# Reading substitutions in a minibinder against a bacterial hydrolase

The target is a bacterial membrane-bound metal-dependent hydrolase, or possibly one domain of it.

Target sequence: MASAFSHAFVALTLDKITAHRAMRWPVLLTGAVCSIVPDLDVIGFAFGIQYGGLWGHRGMTHSLFFAGLLSAVLVALSYRQESRATKAGIGLYLFFCTASHGVLDAMTDGGLGIAFFSPFDLTRYFFPFRPVAVSPIGIGQFFSLDALRILTSEITWIWIPSIGLLLISHILRRLRTTNSRTDCRIPGQ

Starting minibinder, 89 residues: SYEHEIEKYAKEAEDYLKREGFSSSVRRRVARRIREALRLYKKTGSYYLAQRMFYSVIDKYVSSPKAREKLEEFFYDVLYGYEFRQALQ

Predicted starting complex, target first:
Amino acid sequence: MASAFSHAFVALTLDKITAHRAMRWPVLLTGAVCSIVPDLDVIGFAFGIQYGGLWGHRGMTHSLFFAGLLSAVLVALSYRQESRATKAGIGLYLFFCTASHGVLDAMTDGGLGIAFFSPFDLTRYFFPFRPVAVSPIGIGQFFSLDALRILTSEITWIWIPSIGLLLISHILRRLRTTNSRTDCRIPGQ
Amino acid sequence: SYEHEIEKYAKEAEDYLKREGFSSSVRRRVARRIREALRLYKKTGSYYLAQRMFYSVIDKYVSSPKAREKLEEFFYDVLYGYEFRQALQ
């Protein structure tokens, strides 16, 4: 799995690169939590749930269906009184935060693949490009002999590209604003 | 225990490979390497070293994608189960 820190950073990045930039603090926090929630499935190892099973690690909780269901439930419970447009915006954000977890994990160099289409198709997938070093479950083991390899891979393949997307998004928005003001000017007024 | 889990899954891996028609030489070699890789993880705390040792034999002797995936399930069930229990302590 990629580290919880990297998943949360991607959730923040998703907020900033979408057209809907003004997510309130509680929605951003919820998004960050959603980006980490799929890895709670490791609790299943304590109950003898096999890795390759439906509820095993990188199984049901990493699927697109789970991301959609979690997003829908959270909107229904916490944002019920919002307009339809606001609920849709929040729902899409939470969906992408949750789904981004499986996408990042499909780029890791170890473990089993991601059951993107569970429960309808239990096939597990990796992307062809797998540069992210798989991270340990425990924080103490995160500071093991692998620590430098894991940190370097996450900075290189998650943090730097996310920062790059933030910069590109910022530049494109400035260019759009400049062009929009120029295009709105009416000659002879 | 961890040693019990290692022996259980090494035996299950050997039995699986027998059903898939692998030679006794390959089955024993794979099962031995699985044991060594999981013990190396306990000794070093390194996923990278344990994975590298595991894949050194899998890449050489197990070409079937289905068999490879099944052996990975056995290996990671033990590895992550141990890590999770250590994290709780």
């Amino acid at each position: 799995m990629a580290s919880a820190f990297s998943h949360a950073f991607v959730a923040l990045t998703l907020d900033k690169i979408t057209a809907h930039r003004a997510m309130r603090w509680p929605v951003l926090l919820t998004g960050a939590v959603c980006s980490i929630v799929p890895d709670l499935d490791v609790i299943g190892f304590a109950f003898g749930i096999q890795y390759g099973g439906l509820w095993g690690h990188r199984g049901m909780t990493h699927s697109l269906f789970f991301a959609g269901l979690l997003s829908a439930v959270l909107v229904a419970l916490s944002y019920r009184q919002e307009s339809r447009a606001t609920k849709a915006g929040i729902g899409l954000y939470l969906f992408f935060c949750t789904a981004s977890h499986g996408v990042l994990d499909a780029m890791t160099d170890g473990g089993l693949g991601i059951a993107f289409f569970s429960p309808f198709d239990l096939t597990r997938y990796f992307f062809p490009f797998r540069p992210v070093a798989v991270s340990p479950i425990g924080i103490g083991q995160f500071f093991s002999l692998d620590a430098l390899r894991i940190l370097t891979s996450e900075i290189t393949w998650i943090w730097i590209p996310s920062i790059g997307l933030l910069l590109i998004s910022h530049i494109l928005r400035r260019l759009r604003t400049t062009n929009s003001r120029t295009d709105c000017r009416i000659p002879g007024q | 225990s961890y040693e019990h889990e290692i022996e259980k899954y090494a035996k299950e891996a050997e039995d699986y490979l027998k059903r898939e028609g692998f030679s006794s030489s390959v089955r024993r070699r794979v099962a031995r390497r699985i044991r060594e890789a999981l013990r190396l993880y306990k000794k070093t705390g390194s996923y990278y070293l344990a994975q590298r040792m595991f894949y050194s034999v899998i890449d050489k002797y197990v070409s079937s994608p289905k068999a490879r995936e099944k052996l990975e399930e056995f290996f990671y069930d033990v590895l992550y189960g141990y890590e999770f229990r250590q994290a709780l302590q």

The site combines nonpolar helical residues of the target (V42, I43, F45 and A46) with its loops around Y51, G111 and P136. The binder's fourth helix lies against these, while its third begins beside target D146 and R149. All structures and binding effects described here are computed, not measured.

Each candidate is compared with the parent sequence, the best design up to that point.

## D77→I

What does D77→I do to affinity? It leaves predicted affinity about unchanged, so D77 stays. On binder helix 4, the aspartate touches target Q50 and Y51 and hydrogen-bonds to the latter's backbone. Isoleucine keeps only the Y51 packing, but a new bond from binder E73 to the target G52 backbone may compensate.

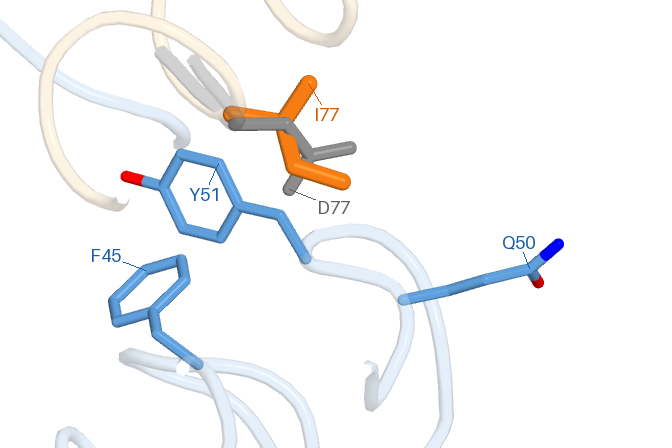
D77→I near target F45, Q50 and Y51, with the old side chain gray, the new one orange and target residues blue. Only one of the repeated predictions is pictured each time, with dashes for its possible hydrogen bonds; the text counts only contacts that most of the models share.

## Y47→Q + E72→I

Is the Y47→Q + E72→I candidate a stronger binder? Yes, it is predicted to be stronger, and it becomes the parent sequence. On helix 3, binder position 47 trades packing against target S135 and P136 for V134, keeping its backbone bond to D146. On helix 4, I72 only grazes target G111 and L112. Binder Q51 also gains a bond to the target D109 backbone. This comparison alone cannot credit either substitution.

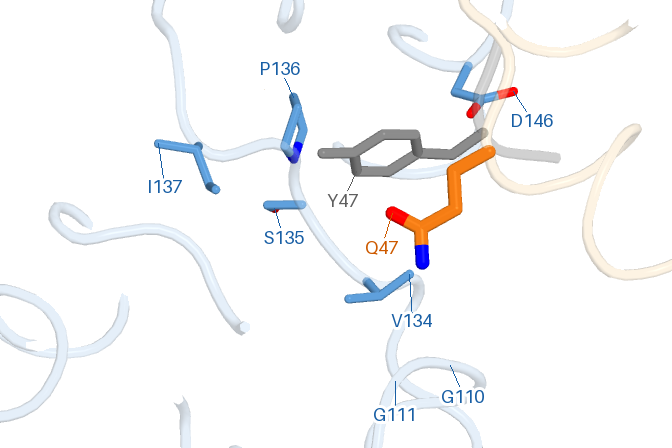
Y47→Q beside target V134, S135, P136 and D146.

## F84→M

Is the F84→M candidate stronger or weaker than the parent sequence? Neither: its modelled binding is equivalent, and F84 remains. On helix 4, both side chains cover target V42, I43, F45, A46 and I137, suggesting that this patch accepts nonpolar bulk with or without a ring.

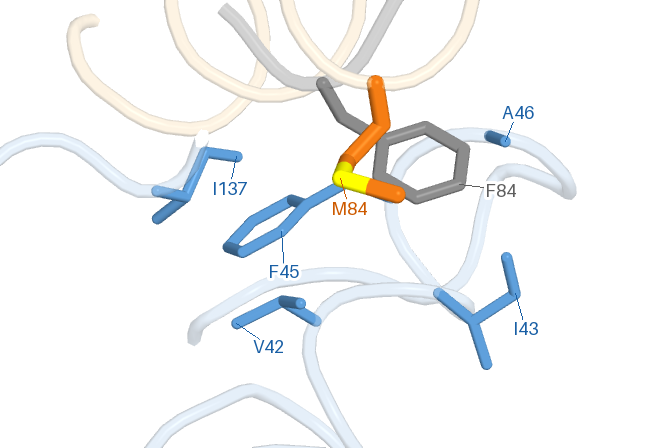
F84→M among target V42, I43, F45, A46 and I137.

## Y48→H

Which way does Y48→H shift affinity? Neither way in the prediction, so Y48 stays. This helix 3 position keeps its backbone bond to target D146 and its packing against R149. Histidine adds a hydrogen bond to that arginine, perhaps worth little because water competes for the same groups.

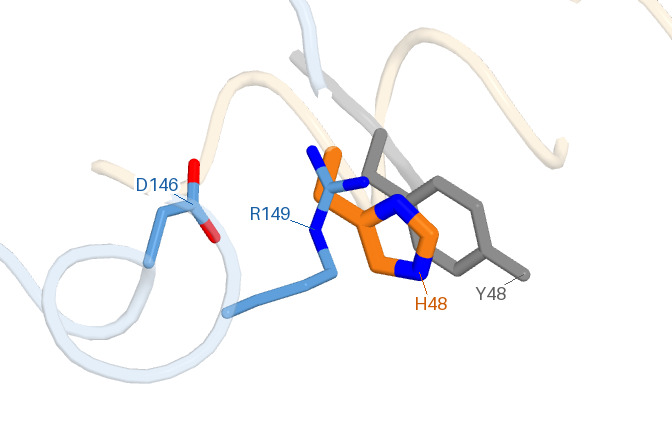
Y48→H beside target D146 and R149.

## E83→Y + F84→A

Will E83→Y + F84→A let the binder engage more strongly? No, predicted binding weakens, and the pair is dropped. On helix 4, tyrosine touches target I137 and G138 but loses the hydrogen bonds to I137 and Q141. Alanine still reaches target F45 and A46 but gives up V42, I43 and I137, and the binder shifts its position. Lost bonds, lost nonpolar coverage or both could be responsible.

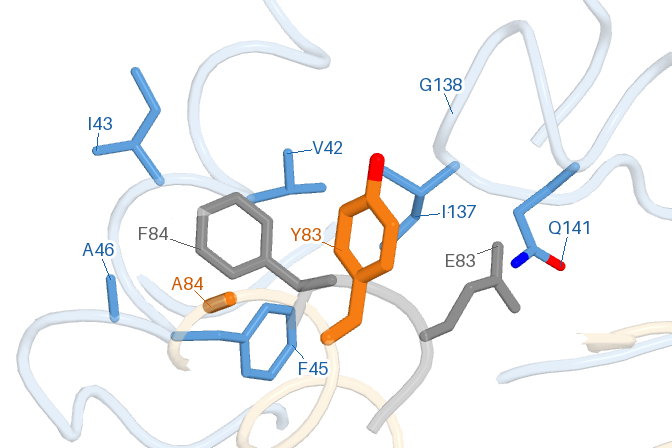
E83→Y + F84→A near target V42, I43, I137 and Q141.

## D77→Q

What happens to affinity with D77→Q? Computed affinity rises, and Q77 joins the parent sequence. Glutamine keeps the hydrogen bond to the target Y51 backbone while its packing moves from Y51 to F45. Binder Q51 and E73 also gain bonds to target D109 and G52, respectively. A neutral side chain that can still bond to backbone may be the advantage, since aspartate and isoleucine each offer only one of those traits.

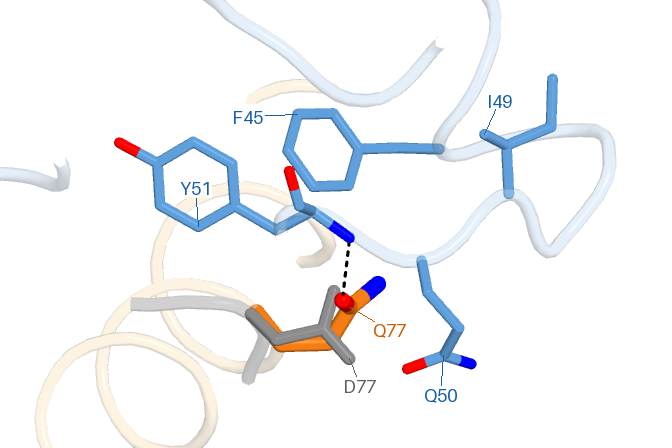
D77→Q beside target F45, I49, Q50 and Y51.

## E83→M

Does E83→M make a stronger binder? No, it is expected to bind about as well and is not kept. Methionine still rests against target P136 and I137 but loses the bond to the I137 backbone. Nonpolar packing, or a new bond from binder Y55 to the target G111 backbone, may offset that loss.

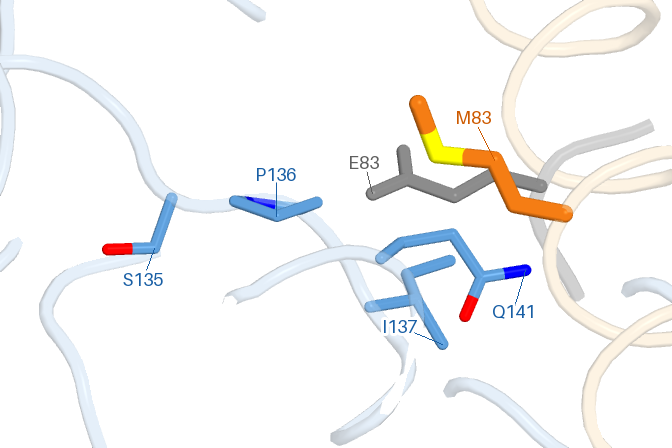
E83→M near target P136, I137 and Q141.

## I72→E

Which better describes the I72→E candidate, stronger or weaker? Neither: predicted binding is equivalent, and I72 stays. Restoring glutamate reduces the packing against target G111 and L112 to a slight brush with L112. That this costs so little suggests Y47→Q supplies the earlier paired gain, although the parent sequence now also carries Q77.

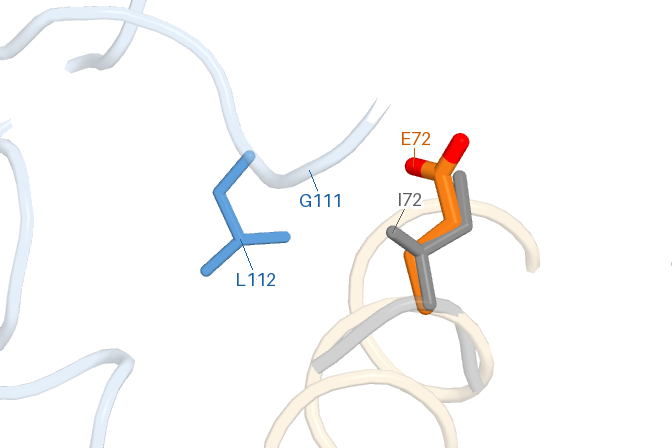
I72→E beside target G111 and L112.

## Y80→N

In which direction does Y80→N move affinity? Sharply downward in the prediction, so Y80 remains. From helix 4, the tyrosine lies against target F45, Y51 and H57. The asparagine candidate cannot be placed reliably on the target, so its contacts are unknown. A small polar amide plausibly suits this aromatic surface poorly.

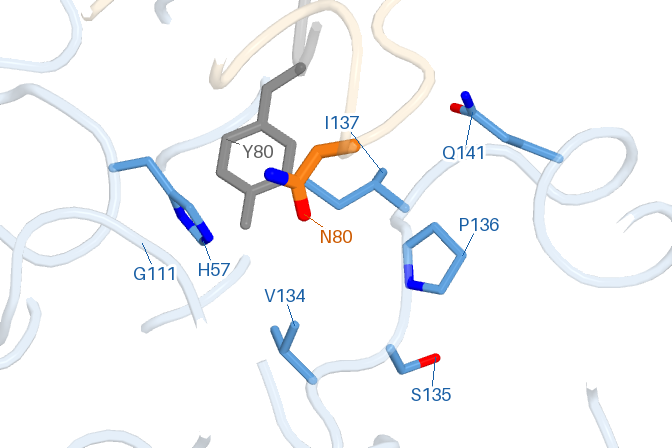
Y80→N shown with target H57, G111, V134 and I137.

## Y80→V + E83→D

Will Y80→V + E83→D tighten the binder's hold? No, modelled binding is about as strong, and neither substitution is kept. Valine retains target F45 and Y51 but loses H57. Aspartate contacts target P136 and I137 and hydrogen-bonds to Q141, though no longer to the I137 backbone. Both shorter side chains seem to preserve enough of the original contacts.

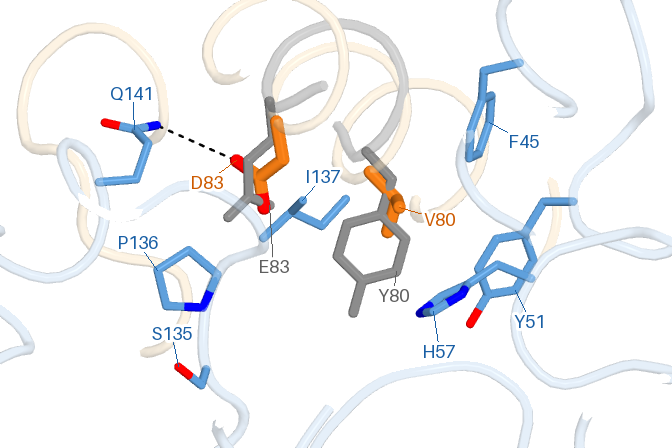
Y80→V + E83→D near target F45, Y51, I137 and Q141.

## Q51→M

What does Q51→M do to affinity? Predicted affinity holds level, so binder Q51 stays. This helix 3 position exchanges a hydrogen bond to target D109 for packing against D109 and V134, apparently an even trade.

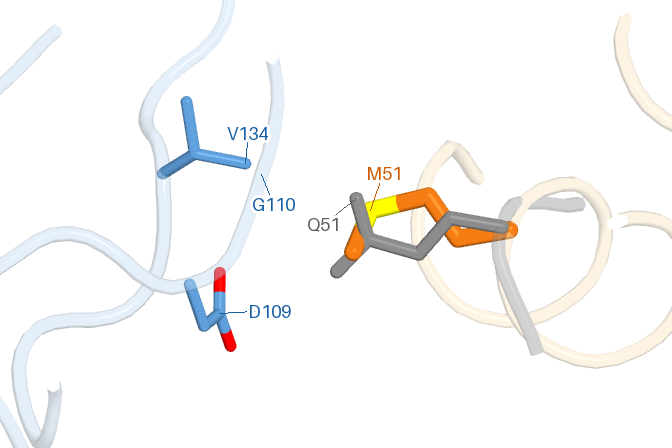
Q51→M beside target D109, G110 and V134.

## Y80→V

Is the candidate with Y80→V alone a stronger binder? No, it is computed to bind about as well, and Y80 stays. Valine again loses target H57 while holding F45 and Y51. Since the similarly sized asparagine fares so much worse, nonpolar character probably matters more here than size or a ring.

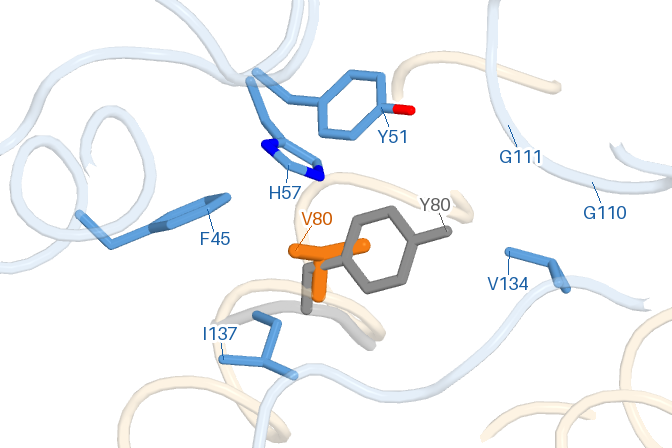
Y80→V among target F45, Y51 and H57.

## E83→K

Does E83→K give a stronger binder or a weaker one? Neither, by prediction, and lysine is not kept. It stays against target I137, loses packing with P136 and Q141, and bonds to the backbone of S135 instead of I137. Tolerance of a reversed charge suggests that the interface does not rely on an acid here.

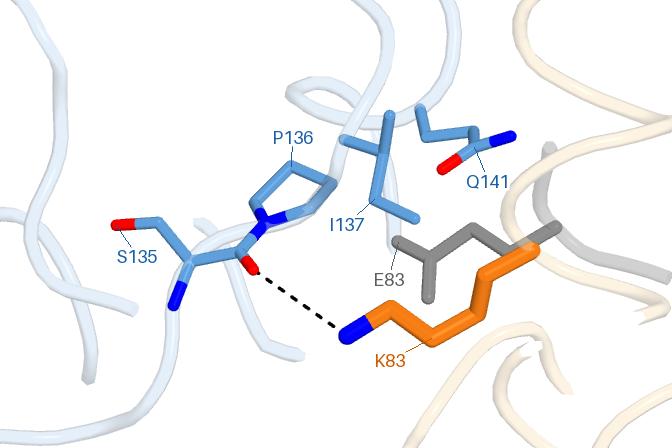
E83→K near target S135, P136, I137 and Q141.

## E83→Q

Which way does E83→Q shift affinity? Upward in the prediction, and Q83 enters the parent sequence. Glutamine preserves glutamate's packing against target P136, I137 and Q141 and its bond to the I137 backbone, though its own backbone bond to Q141 disappears. Binder Q47 gains a bond to the target V134 backbone and contact with P136. Keeping glutamate's shape and hydrogen bonding without its charge may suit this uncharged loop, a combination that methionine, lysine and aspartate lack.

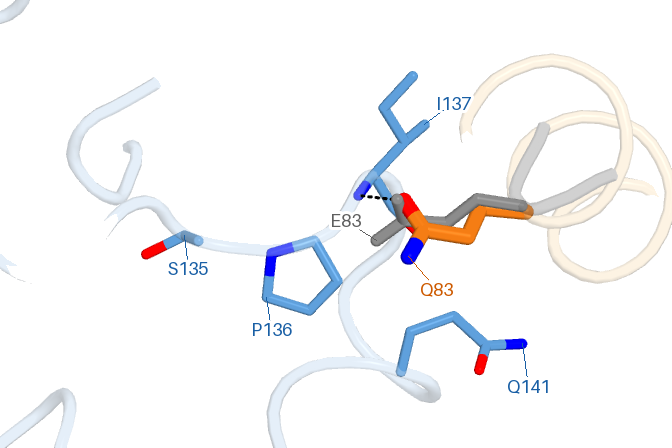
E83→Q beside target S135, P136, I137 and Q141.

## Q51→E

Will Q51→E let the binder engage more strongly? No, expected binding is about the same, and binder Q51 remains. The glutamine now only skims target D109 and V134. Glutamate puts a negative charge near the negative D109, yet any repulsion seems minor at this lightly engaged position.

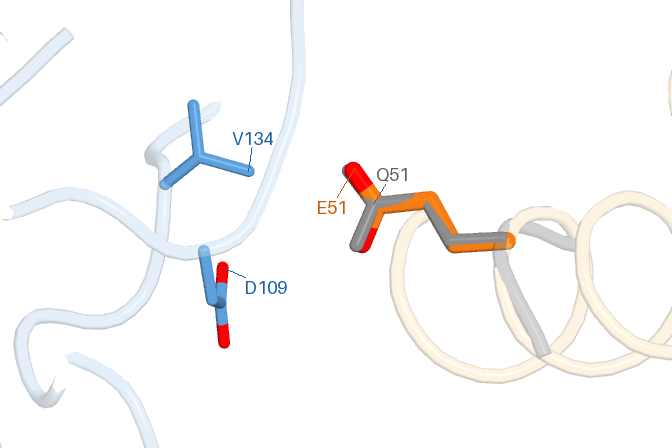
Q51→E near target D109 and V134.

## Q86→R

What effect does Q86→R have on affinity? Essentially none is predicted, so Q86 stays. Near the end of helix 4, both glutamine and arginine scarcely reach target Q141, which probably leaves the added charge little to act on.

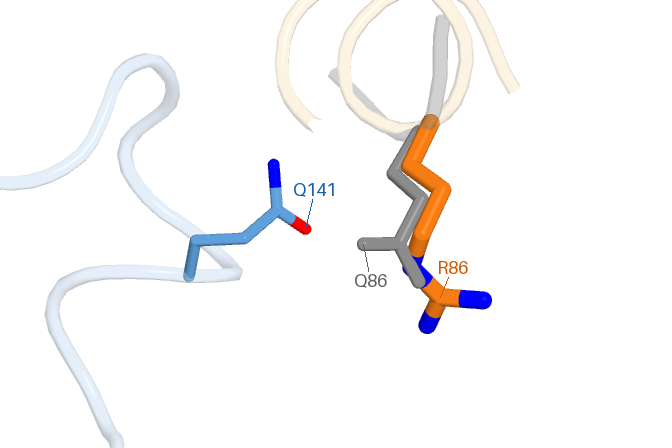
Q86→R near target Q141.

## What this target wants from a binder

The best design overall carries Y47→Q + E72→I + D77→Q + E83→Q. It is predicted to bind far better than the start, with a confidently modelled interface.

Final sequence: SYEHEIEKYAKEAEDYLKREGFSSSVRRRVARRIREALRLYKKTGSQYLAQRMFYSVIDKYVSSPKAREKLIEFFYQVLYGYQFRQALQ

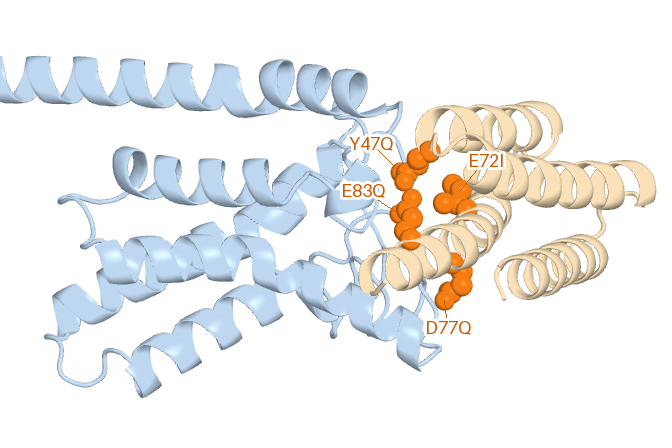
The final complex, with the target pale blue, the binder pale orange and side chains that differ from the start as orange spheres.

The predictions favor nonpolar side chains on binder helix 4: tyrosine or valine at 80, against target F45 and Y51, and phenylalanine or methionine at 84, against target V42, I43 and A46. Around them, they favor glutamine at 77, 83 and probably 47, where a neutral residue can both pack and hydrogen-bond to the backbone of target loops.

Binder S46 and the backbone at 47 and 48 hold target D146, while binder Y55, E73 and Y76 bond to target glycines, although no candidate tests those four side chains. Binder positions 48, 51, 72 and 86 tolerate the alternatives tried. The predictions argue against asparagine at 80 above all, and against pairing tyrosine at 83 with alanine at 84.